Scientist: How does a nanobody grip a largely helical surface where greasy side chains lie among acidic ones? The target is a MoaD/ThiS family protein from Nitrospirales.

Target sequence: MVTVLLFGQSLKDIVGASELQFEITEGTTLKSLIDAHPDPLEGLMTFLAKSEVLVTVNRKVAVIDSPIRDGDTIKLTHQTNPIFDGARWHNP

Starting nanobody, numbered sequentially: EVQLVESGGGLVQAGESLRLSCAASGSISTFGSVGWYRQPPGKQREGVAAIIGKGHKEYAESVKGRFAISKANAKNTVYLQMNSLRPEDTAVYYCKVEYRYRDYWGQGTQVTVSS

Predicted structure:
Amino acid sequence: MVTVLLFGQSLKDIVGASELQFEITEGTTLKSLIDAHPDPLEGLMTFLAKSEVLVTVNRKVAVIDSPIRDGDTIKLTHQTNPIFDGARWHNP
Amino acid sequence: EVQLVESGGGLVQAGESLRLSCAASGSISTFGSVGWYRQPPGKQREGVAAIIGKGHKEYAESVKGRFAISKANAKNTVYLQMNSLRPEDTAVYYCKVEYRYRDYWGQGTQVTVSS
């Protein structure tokens, strides 16, 4: 089981919660965890793809391809951009 | 495959309101994002408004305070309420959804705002 913590109102609005727990298997990454749980996690990839989210696994900076293991705490923190330029969810 | 059909466009006077609708063939509660784009005459398509995930809303700076995006998951429909319309809002408006890393687009609906 892993714990996912969401910091920042945007991420909480995307997911509908501030803390979630998931069962995982060996070889799980943050990306594969999100792909496996589109409700509630699907919208997170939009922000993660734009590098607007600081990802940590057990307080160490990580990326979406980082491995995650049973008992890990994953923290996602949105780094706010105050101006919407019409491209926030687009892949550059 | 997701299919999208826009409706509600038309010709209006500056200062009036329109409400656009986008009916989706899939369950919109599972989409990564739903949103509206527009293409003004002679310009590139630009983002207008989006809902990302369950409820995170974003707007282009030029429409903040005038436009409101919403969705009704039970009706598989996305809405764009457009208030205080200006001639520069004249464009073809497109509904777009992102599902499983793919973008799906509607056919577009014309909005024309006369002064």

Colleague: It has to cover the hydrophobic groups without stranding the charges. All structures and outcomes here are computed, so real binding may differ.

Scientist: Take Ala50 to Leu with Lys54 to Phe, in CDR2. Ala50 has no steady contact. Lys54 pairs backbones with target Ile14, packs there and against Val15 and Pro40, and forms a salt bridge with Asp39.

Colleague: The calculation strongly disfavors this design and finds no reliable pose. Phe cannot keep the salt bridge, though Leu's bulk could also be responsible.

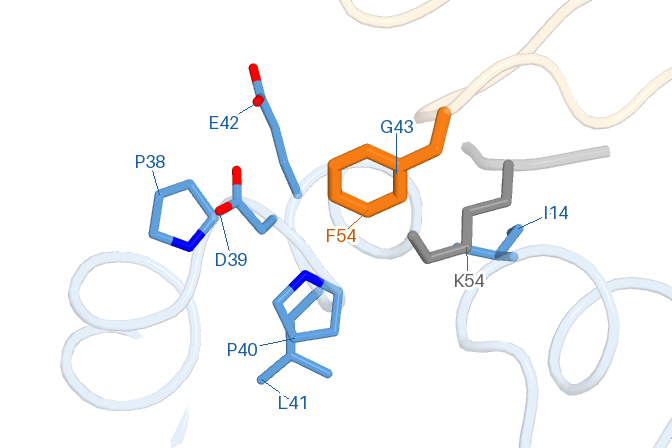
Lys54 to Phe near target Ile14, Asp39 and Pro40, with the old side chain gray, the new orange and target residues blue. Only one of the repeated predictions is pictured each time, with dashes for its possible hydrogen bonds; a bond that most other predictions lack is treated as absent in the text.

Scientist: What about Phe31 to Leu with Gly32 to Ser, in CDR1? Both graze target Glu42, and Gly32 also brushes Gly43.

Colleague: Predicted binding is essentially unchanged. Ser32 hydrogen-bonds to target Glu42, while binder Arg100 loses its backbone bond there, perhaps an even trade.

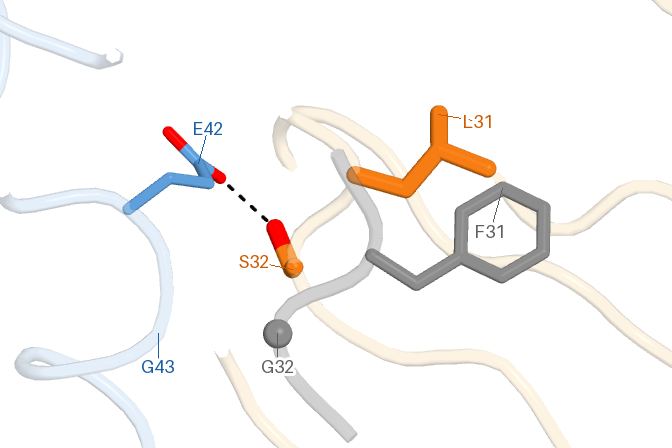
Gly32 to Ser and Phe31 to Leu, with target Glu42 and Gly43.

Scientist: And Phe31 to Leu alone?

Colleague: It is predicted to bind more tightly and becomes the parent sequence. Leu31 makes no steady contact, but binder Ser33 gains backbone and side-chain hydrogen bonds to target Glu42, while Arg100 and Tyr101 lose bonds. The loop probably settles differently, and Ser32 apparently cancels that benefit.

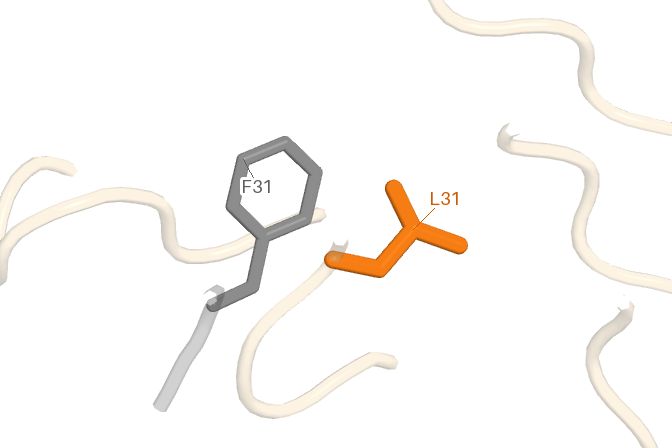
Phe31 to Leu, with the old binder laid onto the new pose and no target residue close enough to draw.

Scientist: Consider Gly55 to Arg with Tyr59 to His, in CDR2. Gly55 pairs backbones with target Asp13; Tyr59 has no steady contact.

Colleague: The modelled interface improves, and both carry forward. Arg55 keeps the backbone bond and adds packing and a salt bridge to Asp13. His59 stays off the target, so Arg is the likelier contributor, though neither is tested alone.

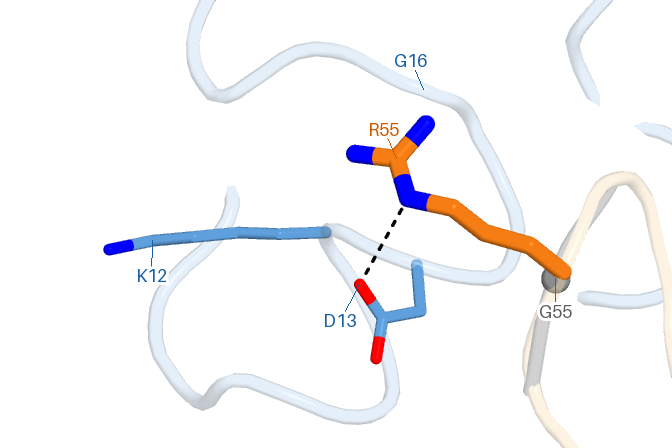
Gly55 to Arg, with target Lys12, Asp13 and Gly16.

Scientist: How does Tyr101 to Arg fare, in CDR3? Tyr hydrogen-bonds to target Ile34's backbone and packs against Ile34, Asp35, Pro38 and Glu42.

Colleague: Predicted binding is weaker. Arg forms a salt bridge with Asp35, but one exposed charge pair apparently cannot replace the ring's broad contact.

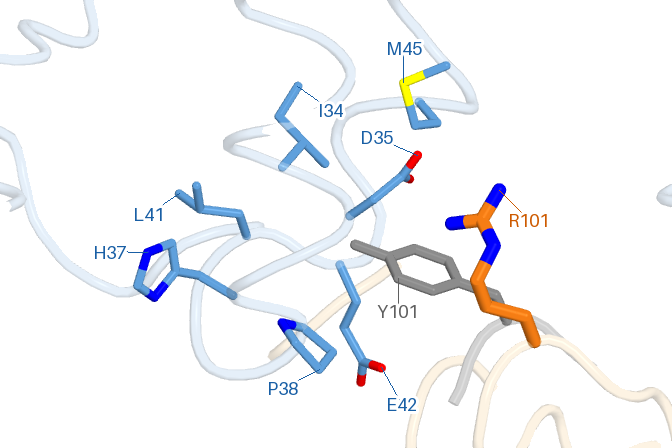
Tyr101 to Arg, with target Ile34, Asp35, Pro38 and Glu42.

Scientist: Suppose we combine Val34 to Ile in CDR1 with Gly53 to Glu in CDR2. Val34 skims target Trp89, and Gly53 skims Ile14, Glu42 and Gly43.

Colleague: The modelled interface deteriorates sharply, leaving no dependable pose. Glu may crowd the site and repel Glu42, but Ile's share is unknown.

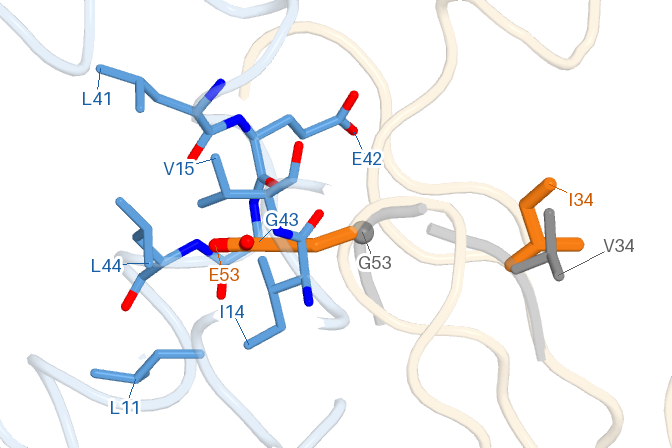
Gly53 to Glu and Val34 to Ile, laid onto the earlier pose beside target Ile14, Glu42 and Gly43.

Scientist: And Val34 to Thr with Tyr101 to Gly, changing the residue near target Trp89 and the ring on target Ile34 and Pro38?

Colleague: This design is predicted to bind more weakly. Thr34 still grazes Trp89, and Gly101 only brushes target Glu42. The lost ring packing probably outweighs new hydrogen bonds from binder Glu98 and Arg100.

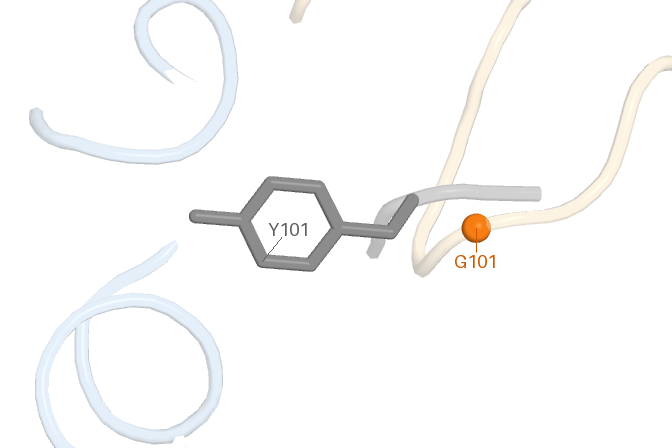
Tyr101 to Gly, with the old binder laid onto the new pose and no target residue near enough to show.

Scientist: What of Ile52 to Tyr in CDR2 with Glu98 to Asn in CDR3? Ile52 rests against target Ile14, Gly43, Thr46 and Phe47. Glu98 lies against target Glu42, a like charge.

Colleague: The pair is predicted to stabilize the complex and joins the parent sequence. Tyr52 keeps all but Gly43 and reaches target Trp89, packing and hydrogen-bonding there. Asn98 still contacts Glu42, without the repulsion. Either substitution, or both, could explain the gain.

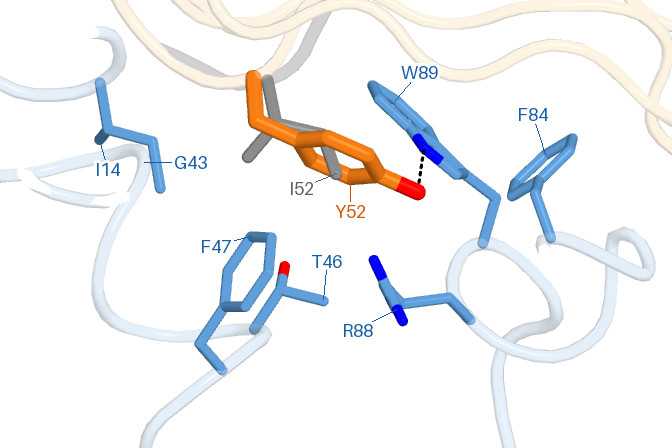
Ile52 to Tyr, with target Ile14, Thr46, Phe47 and Trp89.

Scientist: Take Gly53 to Arg, where Gly lightly touches target Ile14, Glu42 and Gly43.

Colleague: It is heavily disfavored by the calculation, with no convincing pose. Designs with either charge here lose the pose, which suggests a shortage of room or a backbone shape that needs Gly.

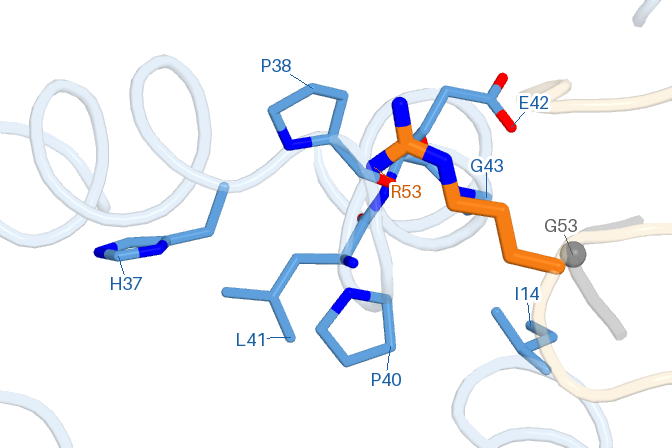
Gly53 to Arg, laid onto the earlier pose near target Ile14, Pro40 and Glu42.

Scientist: How about Lys54 to Gly with His56 to Tyr, in CDR2? Lys54 contacts target Ile14, Val15, Gly16 and Asp39. His56 sits against target Ser10, Asp13, Ile14 and Phe47.

Colleague: Predicted binding is far weaker, and no pose is trustworthy. Gly forfeits the salt bridge and Tyr may be too large; their effects cannot be separated.

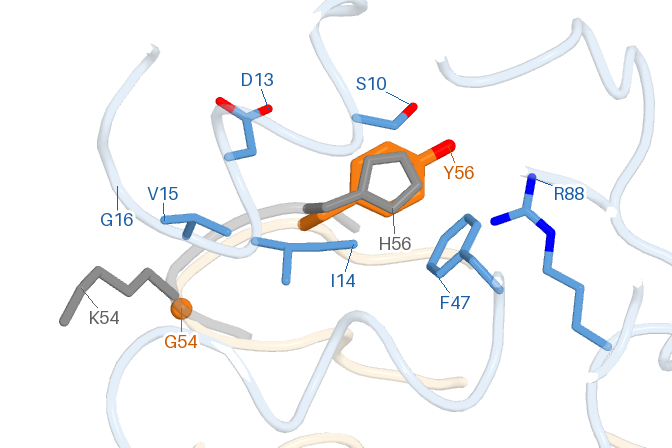
His56 to Tyr and Lys54 to Gly, with target Ser10, Asp13, Ile14, Val15 and Phe47.

Scientist: And Ser33 to Val, in CDR1? Ser hydrogen-bonds to target Glu42 through backbone and side chain.

Colleague: That is predicted to destabilize the complex greatly. Val merely grazes target Gly43 and Thr46, both bonds vanish, and several CDR3 contacts go too. The small hydroxyl side chain seems to anchor this region.

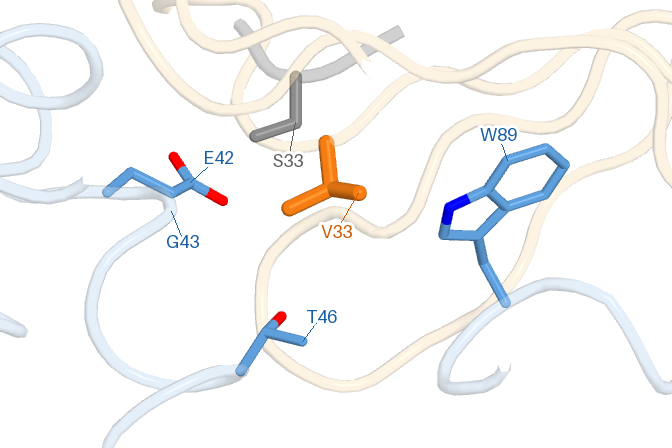
Ser33 to Val, with target Glu42, Gly43 and Thr46.

Scientist: What does Lys96 to Glu do, in CDR3? Lys has no steady target contact.

Colleague: The design is predicted to bind much more weakly. Glu makes no steady contact either, and binder Asn98 leaves target Glu42. The contacts explain little, though added negative charge may suit this acidic site poorly.

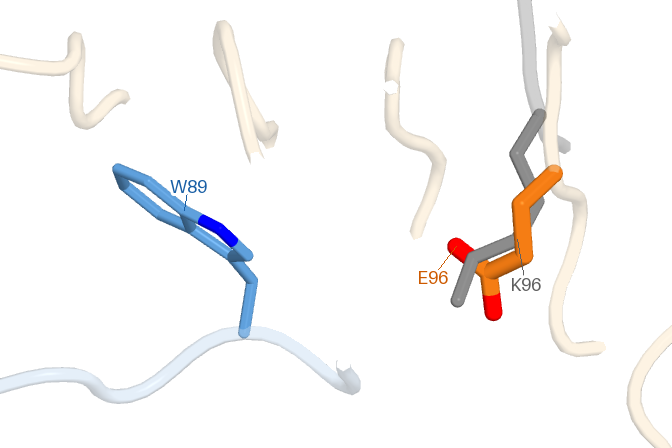
Lys96 to Glu, with target Trp89.

Scientist: Consider Lys96 to Val with Asn98 to Tyr, where only Asn98 touches the target, at Glu42.

Colleague: The modelled interface deteriorates badly. Both new residues pack against target Trp89, and Tyr98 also meets His90, but the pose shifts and binder Arg100 and Tyr101 lose packing. The new contacts seem to come at the old ones' expense.

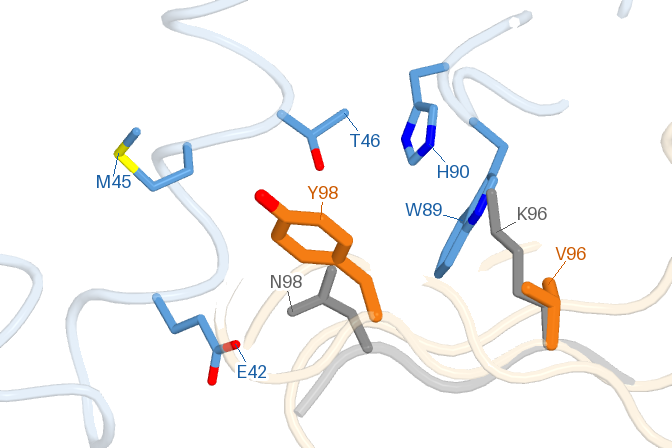
Asn98 to Tyr and Lys96 to Val, with the old binder laid onto the new pose near target Glu42, Trp89 and His90.

Scientist: What about Gly35 to Met in CDR1 with His56 to Phe? Gly35 has no steady contact; His56 meets target Ser10, Asp13, Ile14 and Phe47.

Colleague: The calculation strongly disfavors them. Phe56 keeps those partners and Met35 grazes target Thr46, but the pose moves and binder Ser33 loses its bonds to target Glu42. Met's bulk may be the cause, though Phe cannot be cleared.

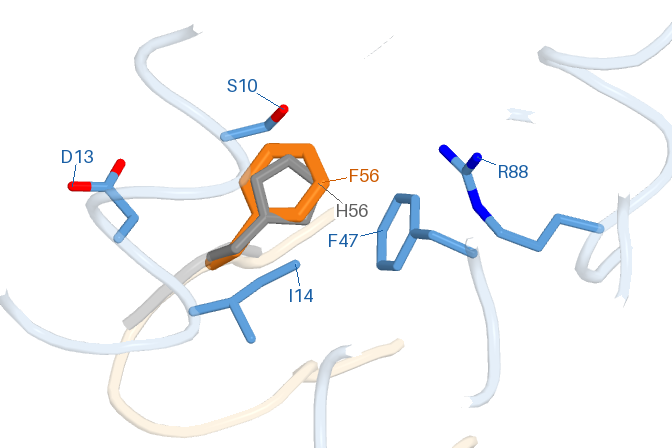
His56 to Phe, with target Ser10, Asp13, Ile14 and Phe47.

Scientist: And His56 to Ser, at that same patch?

Colleague: Predicted binding is much weaker, without a credible pose. Ser is probably too small to cover target Ile14 and Phe47.

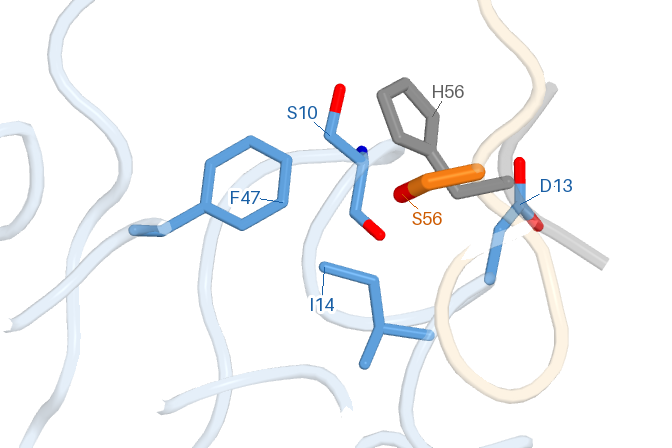
His56 to Ser, laid onto the earlier pose with target Ser10, Asp13, Ile14 and Phe47.

Scientist: Take Tyr101 to Gly by itself. Tyr now lies across target Ile34, Asp35, Pro38, Glu42 and Met45, bonding to Ile34's backbone.

Colleague: It is predicted to destabilize the complex severely. Gly holds no steady contact, and binder Asn98 slips off Glu42. The ring appears to secure this end of the interface.

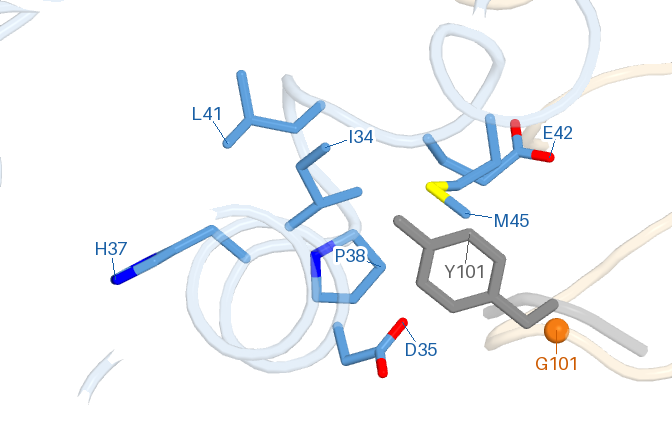
Tyr101 to Gly, with target Ile34, Asp35, Pro38, Glu42 and Met45.

Scientist: Which design comes out best?

Colleague: The one with Leu31, Tyr52, Arg55, His59 and Asn98. Its interface is confidently modelled, and it is predicted to bind far more tightly than the start.

Its sequence: EVQLVESGGGLVQAGESLRLSCAASGSISTLGSVGWYRQPPGKQREGVAAIYGKRHKEHAESVKGRFAISKANAKNTVYLQMNSLRPEDTAVYYCKVNYRYRDYWGQGTQVTVSS

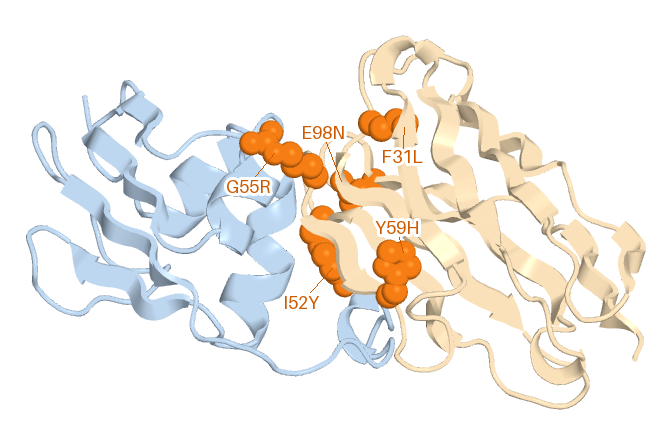
The final complex, target pale blue and binder pale orange, with side chains that differ from the start as orange spheres.

Scientist: So what does this target want from a binder?

Colleague: The predictions favor rings on its hydrophobic patches: binder Tyr52 and His56 over target Ile14 and Phe47, with Tyr52 reaching Trp89, and binder Tyr101 across target Ile34, Pro38 and Met45. They favor positive Lys54 and Arg55 opposite target Asp39 and Asp13, and small, neutral, polar Ser33 and Asn98 at target Glu42. In the binder, Leu is preferred to Phe at 31, and Gly53 and Lys96 are best kept despite making little contact. The predictions argue against stripping away the rings, adding negative charge near the acidic groups, and adding bulk that shifts the pose.